# Side-Chain Choices in a Minibinder Against a Peptidoglycan Binding-Like Domain

The surface this binder covers is made mostly of loops, bordered by helical residues, and it mixes aromatic rings with charged side chains. It belongs to a peptidoglycan binding-like domain-containing protein from Rhodospirillales.

Target sequence: MPNLYQLKSSIDESASADEDDVLAVKTALNRIGYYDDPGWGISSYPDRNLFDAIQKFQTDFGLTSDRVMKPGGPTEKELAARSPIYRCVRCGGPHGGVYGPICHKCLEREQNS

Starting binder, a helical protein of 86 residues: SEREELERLLRAFIRYVVAGDEAVAKALFRAIAYFGDPKLVEEVLVALDPSPEERRRLLAFFEERARRGGRVDAYFANFVRRKFGQ

The two are predicted to dock like this:
Amino acid sequence: MPNLYQLKSSIDESASADEDDVLAVKTALNRIGYYDDPGWGISSYPDRNLFDAIQKFQTDFGLTSDRVMKPGGPTEKELAARSPIYRCVRCGGPHGGVYGPICHKCLEREQNS
Amino acid sequence: SEREELERLLRAFIRYVVAGDEAVAKALFRAIAYFGDPKLVEEVLVALDPSPEERRRLLAFFEERARRGGRVDAYFANFVRRKFGQ
């Protein structure tokens, strides 16, 4: 049973954020229609679309609309309930759980080696 | 305007890339990427008309970061390579 991905640090517009945290949150929000890929793919760069998506999600689900996600906080819990992201057992990175406990990148690497 | 602000950031970014100040260049590019508007960045970069040296330095900057998994950097490495013909 794959473990849920959990934030390592706060996602905050005024501070640097963990790359995997950003990827996980963008992917989760994109899956449920809150984050729009600006045309260069879902990246680890915090961008305005990410924080707008966090705020809109917070507003829609009655959370404090502060554009911040804290580890273990109410926004992370609500997002995980509605759009779960999993932690890869090989690399620790976020994935959609399609292939069980291993992300597509790690599975592809193992099949090609 | 967003275009004017992006133009100022891109001018500074090119200057610091050429100067070899990686820390400042990285911070400027993060600010540029924050806008999340690849088409506008492309338009402004073309309008700035970087010199051949600036183009080489920009490409090197983006390619190094793309090798480390930078998806935005890979996008712009491809753009610089195709648009400026190198």

None of these binders has been made or assayed; all structures and outcomes are predictions.

At the start, the binder's helix 2 sets Phe29 against target Tyr45, and Ala33 against target Trp40 and Tyr45, while Tyr34 lies among target Glu13, Asp47, Arg48 and Phe51. From helix 5, binder Val72, Tyr75 and Phe76 gather around target Trp40. Each trial modifies the current lead, initially this design, and is compared with it.

## Trial 1: F35I

F35I, in helix 2, leaves predicted binding about the same. Binder Phe35 makes a backbone hydrogen bond to target Arg48, whereas isoleucine only grazes that residue, suggesting that neither the ring nor the bond contributes much. The replacement is not kept.

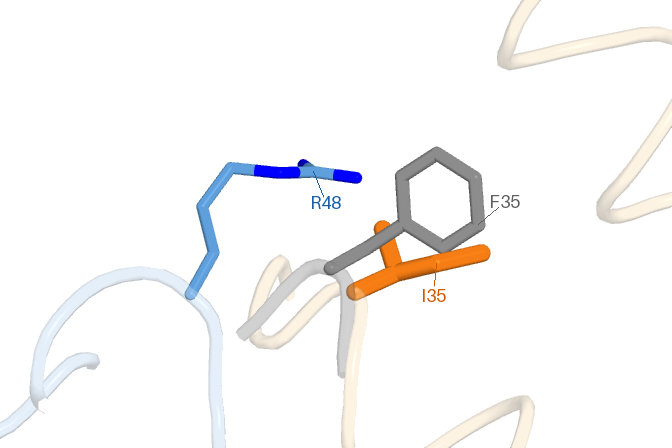
F35I beside target Arg48, with the old side chain in gray, the new in orange and the target in blue. Throughout, dashed lines are the polar contacts of just the one model drawn; the discussion ignores those that don't recur across predictions.

## Trial 2: Y34R

Y34R gives a far poorer predicted binder. Binder Tyr34 hydrogen-bonds to target Glu13, rests against Glu13, Asp47, Arg48 and Phe51, and shares a backbone-to-backbone hydrogen bond with Arg48. The variant cannot be placed reliably on the target. A flexible, positive chain is probably a poor substitute for a ring beside target Arg48.

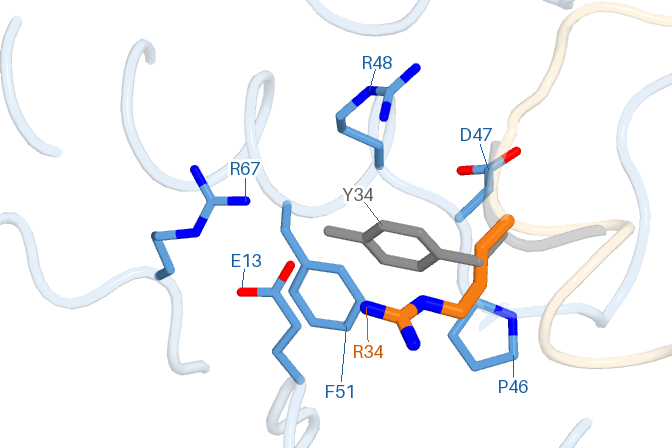
Y34R laid onto the earlier design's pose, near target Glu13, Asp47, Arg48 and Phe51.

## Trial 3: Y34H

Y34H is computed to be strongly unfavorable. The tyrosine's network again gives way to an uncertain placement. Histidine retains a ring but is shorter and more polar, so it may be unable to reach target Glu13 while covering Phe51.

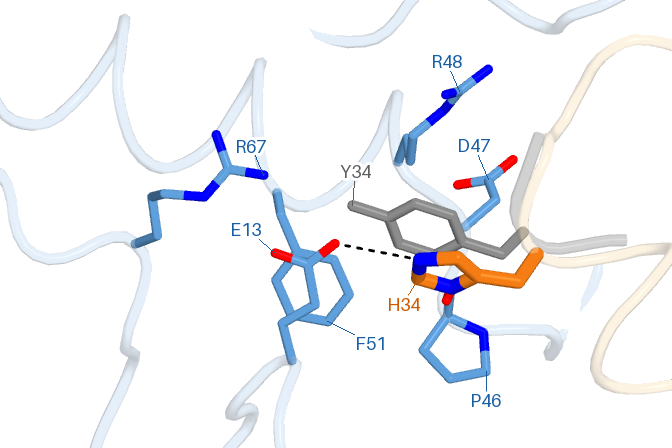
Y34H with target Glu13, Asp47, Arg48 and Phe51.

## Trial 4: G36E

With G36E, in the loop after helix 2, the modelled interface deteriorates sharply. Binder Gly36 only brushes target Pro38 and Trp40, yet the variant has no well-defined binding arrangement. The turn may need glycine's conformational freedom, or lack room for a charged side chain.

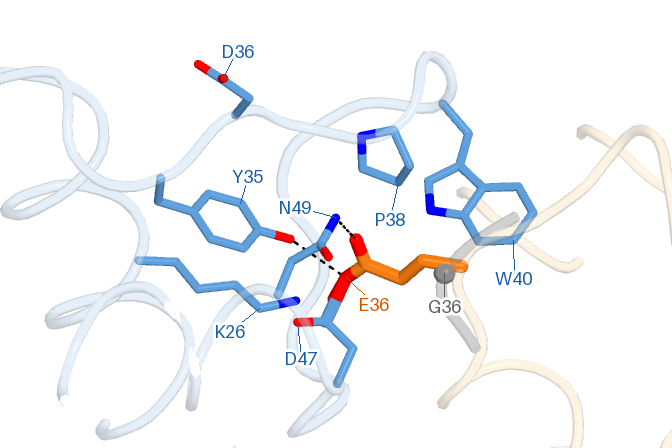
G36E with target Asp36, Pro38, Trp40 and Asp47.

## Trial 5: E2F and F35Y

Together, E2F and F35Y are predicted to weaken binding. In helix 1, binder Glu2 forms a salt bridge with target Arg48, against which phenylalanine merely packs. Binder Tyr35 hardly meets that arginine, and the backbone hydrogen bond is gone. Lost charge pairing is a plausible cause, but this trial cannot separate the replacements.

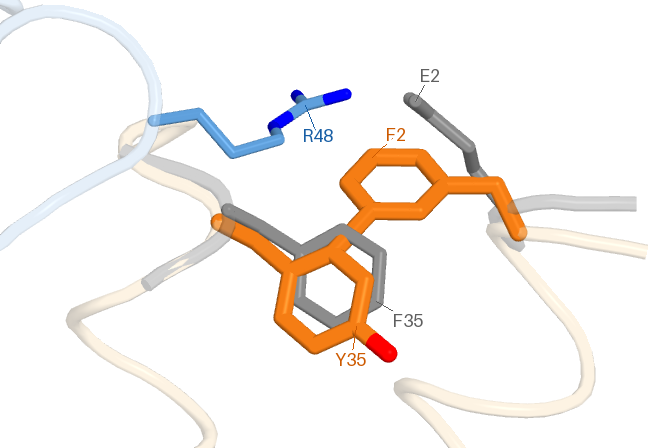
E2F and F35Y around target Arg48.

## Trial 6: V24T and R71K

The design with V24T and R71K is a better predicted binder. Binder position 24, in helix 2, has no persistent target contact before or after. In helix 5, Lys71 keeps the arginine's packing against target Gly41 and adds a hydrogen bond to the backbone of target Ile42. Lysine's compact charged tip may fit this loop better, though neither replacement is tried alone. Both enter the current lead.

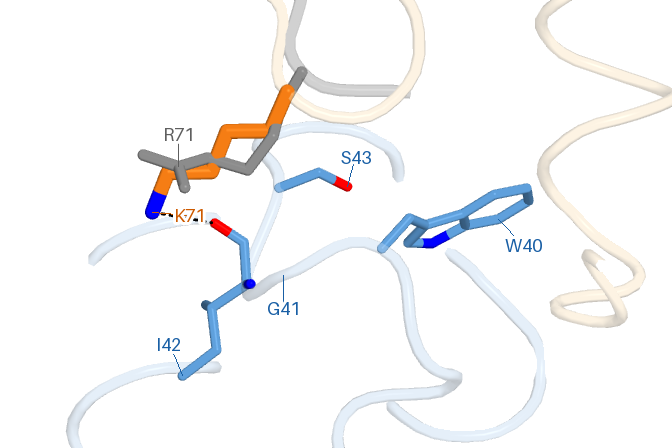
R71K beside target Trp40, Gly41, Ile42 and Ser43.

## Trial 7: R30S

R30S, in helix 2, is expected to hurt. Serine touches target Tyr45 as arginine does, but binder Lys71 loses its hydrogen bond to target Ile42. The longer arginine may also cover the tyrosine ring more fully.

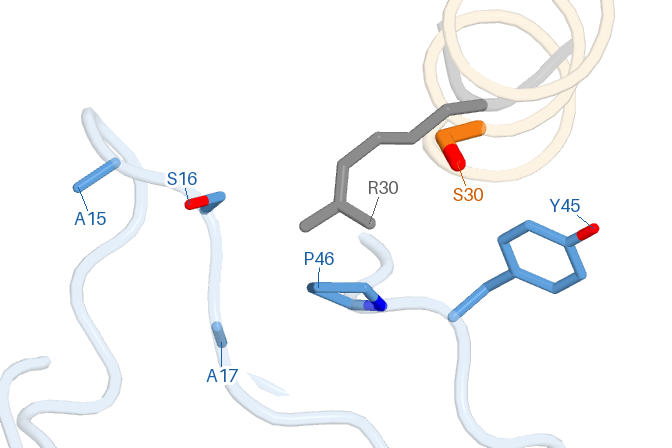
R30S near target Ser16, Ala17, Tyr45 and Pro46.

## Trial 8: F35Y

On its own, F35Y is computed to be about neutral, and it is not kept. In the current lead, binder Phe35 only skims target Arg48, and tyrosine does likewise. This points to E2F as the likelier liability in trial 5, although the background sequence differs.

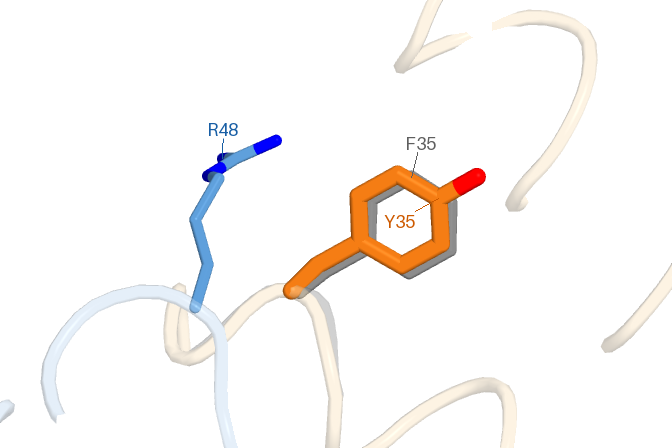
F35Y next to target Arg48.

## Trial 9: P38W

P38W, in helix 3, is predicted to weaken binding greatly. Binder Pro38 nestles against target Pro38 and Trp40, whereas tryptophan meets only Trp40. Elsewhere, binder Arg30 leaves target Tyr45 to hydrogen-bond with the Ala15 backbone, and binder Val72 picks up target Ser43. Binder Ala33 loses target Trp40, and binder Lys71 its bond to Ile42. Such scattered changes suggest that the bulky ring shifts the binder's seating.

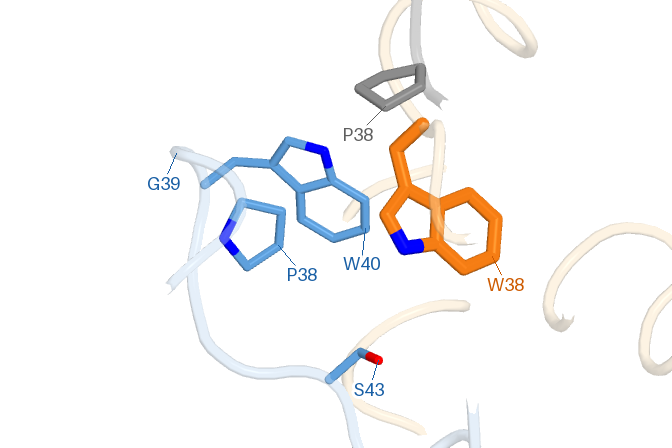
P38W with target Pro38, Gly39, Trp40 and Ser43.

## Trial 10: E2A and R30Q

Combining E2A with R30Q yields a much poorer predicted binder. Alanine gives up the salt bridge to target Arg48 and makes no lasting contact, while binder Gln30 still lies against target Tyr45. Either replacement could contribute, since trial 7 shows that position 30 can keep this contact and still fare worse.

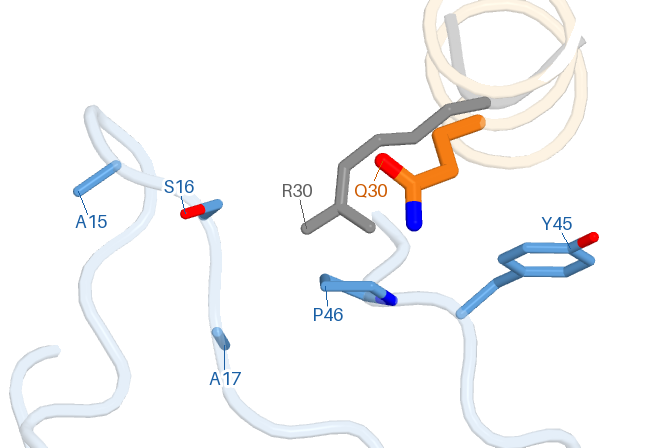
R30Q near target Ser16, Ala17, Tyr45 and Pro46.

## Trial 11: D73E

With D73E, in helix 5, the modelled interface improves greatly. Binder Asp73 hydrogen-bonds to target Tyr45; glutamate keeps that bond and also packs against the tyrosine. Its extra methylene probably supplies the reach and surface to do both. A salt bridge also appears between binder Lys26 and target Glu19. D73E joins the current lead.

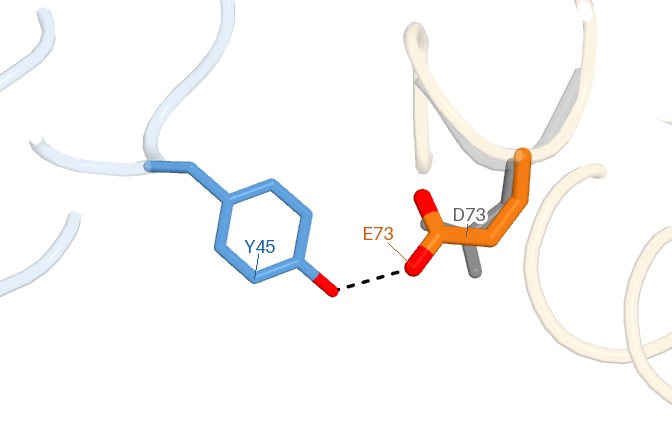
D73E beside target Tyr45.

## Trial 12: E2R and K26Y

E2R with K26Y is computed to be highly unfavorable. Binder Arg2 puts a positive charge near target Arg48, where glutamate offers a complementary one. In helix 2, Tyr26 trades the salt bridge with target Glu19 for packing against Tyr45. Repulsion is a likely contributor, though its share is unknown.

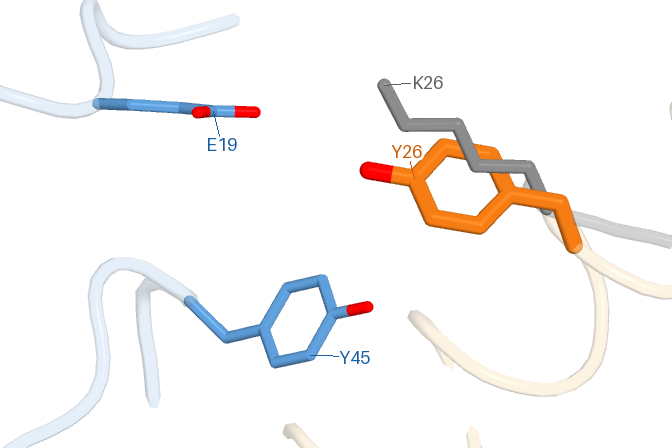
K26Y with target Glu19 and Tyr45.

## Trial 13: F76M

Predicted binding is essentially unchanged by F76M, in helix 5, and the current lead stands. Methionine lies against target Trp40 as phenylalanine does, so a nonaromatic hydrophobic group seems sufficient. Binder Pro38 gains contact with target Gly39, while binder Ala33 loses Trp40 and binder Lys26 loses its salt bridge. Those lost contacts therefore appear dispensable here.

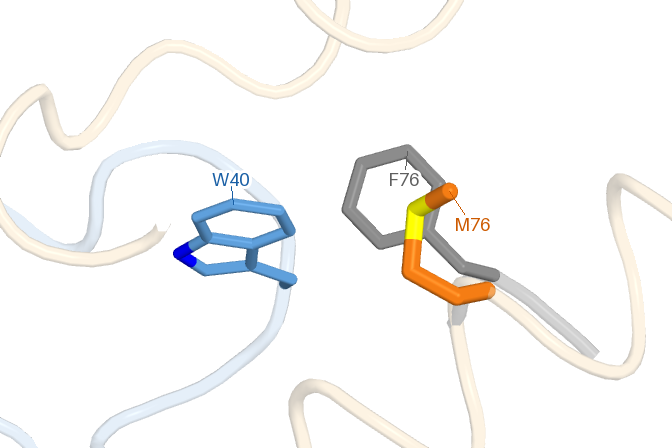
F76M beside target Trp40.

## Trial 14: R30P and A33L

R30P and A33L together are expected to hurt considerably. Both positions still touch target Tyr45, and Leu33 retains target Trp40, which binder Val41 now also meets. However, binder Tyr34 parts from target Phe51, binder Arg65 loses its hydrogen bond to Tyr45, and binder Lys26 its salt bridge. Proline may distort helix 2, leucine may crowd the target's rings, or both.

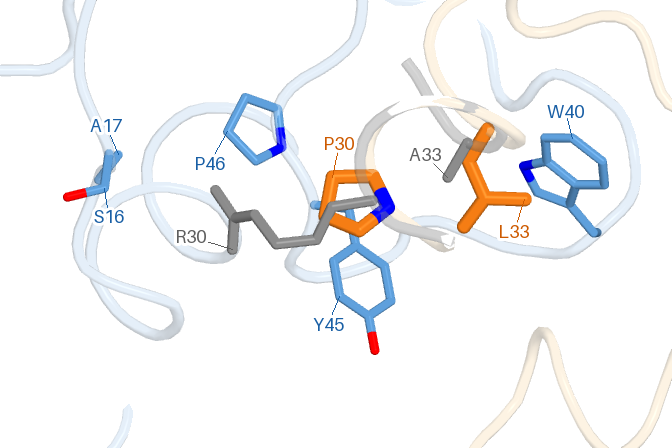
R30P and A33L with target Trp40, Tyr45 and Pro46.

## Trial 15: Y34K and F35Y

Under Y34K and F35Y, the modelled interface deteriorates severely. No dependable placement remains to compare with binder Tyr34's network or Phe35's glancing contact. Because F35Y alone is about neutral in trial 8, removing the tyrosine at position 34 is the probable cause.

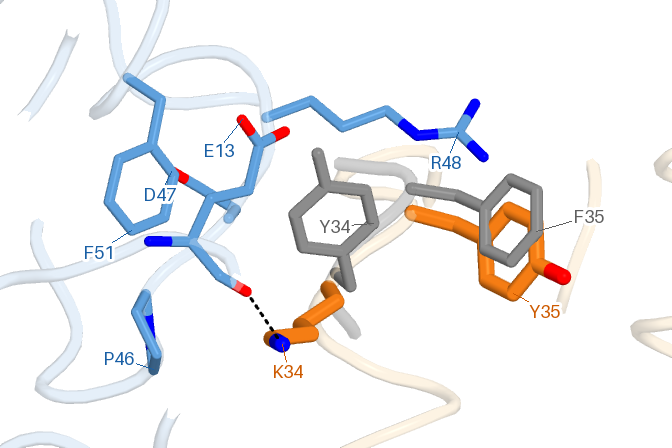
Y34K and F35Y with target Glu13, Asp47, Arg48 and Phe51.

## Trial 16: E2Y and K71Y

The pair E2Y and K71Y is predicted to weaken binding substantially. Binder Tyr2 hydrogen-bonds to and leans on target Arg48, but lacks glutamate's charge. Binder Tyr71 gives up lysine's packing against target Gly41 and scarcely reaches Trp40, and binder Lys26 loses its salt bridge. Either replacement may be responsible.

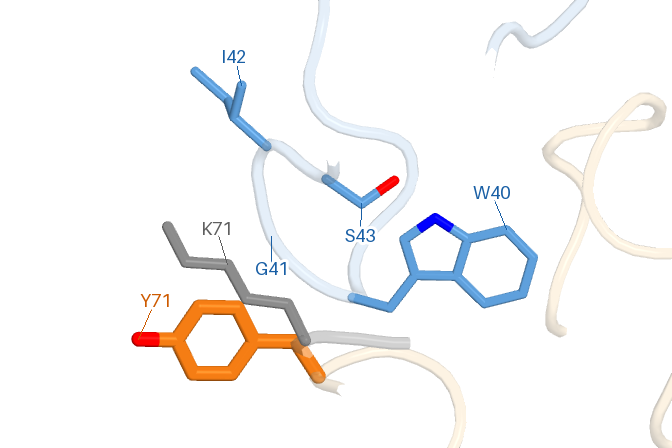
K71Y near target Trp40, Gly41, Ile42 and Ser43.

## The resulting design

The best design carries V24T, R71K and D73E. It is a far better predicted binder than the start, with a confidently modelled interface. Binder Lys71 still rests on target Gly41, although its hydrogen bond to Ile42 no longer appears.

Final sequence: SEREELERLLRAFIRYVVAGDEATAKALFRAIAYFGDPKLVEEVLVALDPSPEERRRLLAFFEERARRGGKVEAYFANFVRRKFGQ

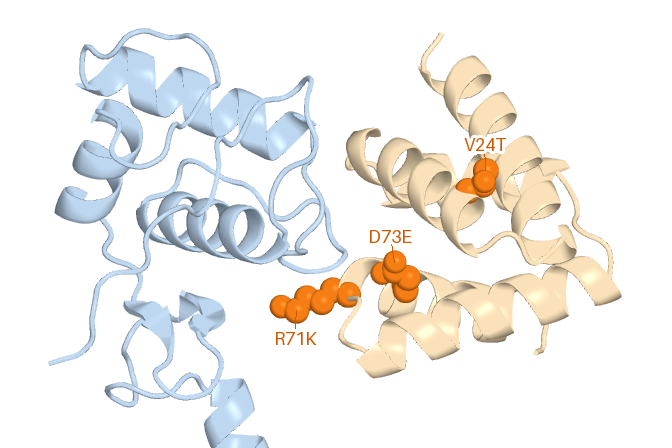
The final complex, with the target in pale blue, the binder in pale orange and the side chains that differ from the start as orange spheres.

## What this target wants from a binder

The predictions favor close coverage of target Trp40 and Tyr45. Binder Ala33 and Val72 touch both; Pro38, Tyr75 and a hydrophobic residue at 76 cover the tryptophan; and Phe29, Arg30 and Arg65 engage the tyrosine. Glutamate at binder position 73, which both bonds to and packs against that tyrosine, gives the clearest computed gain.

Around target Arg48, the predictions favor tyrosine at binder position 34 and probably glutamate at 2, although Glu2 is never replaced alone. Position 35 tolerates isoleucine or tyrosine, and lysine appears to suit 71. They argue against arginine, histidine or lysine at 34, glutamate in place of Gly36, a bulky ring at 38, and shortening Arg30 to serine.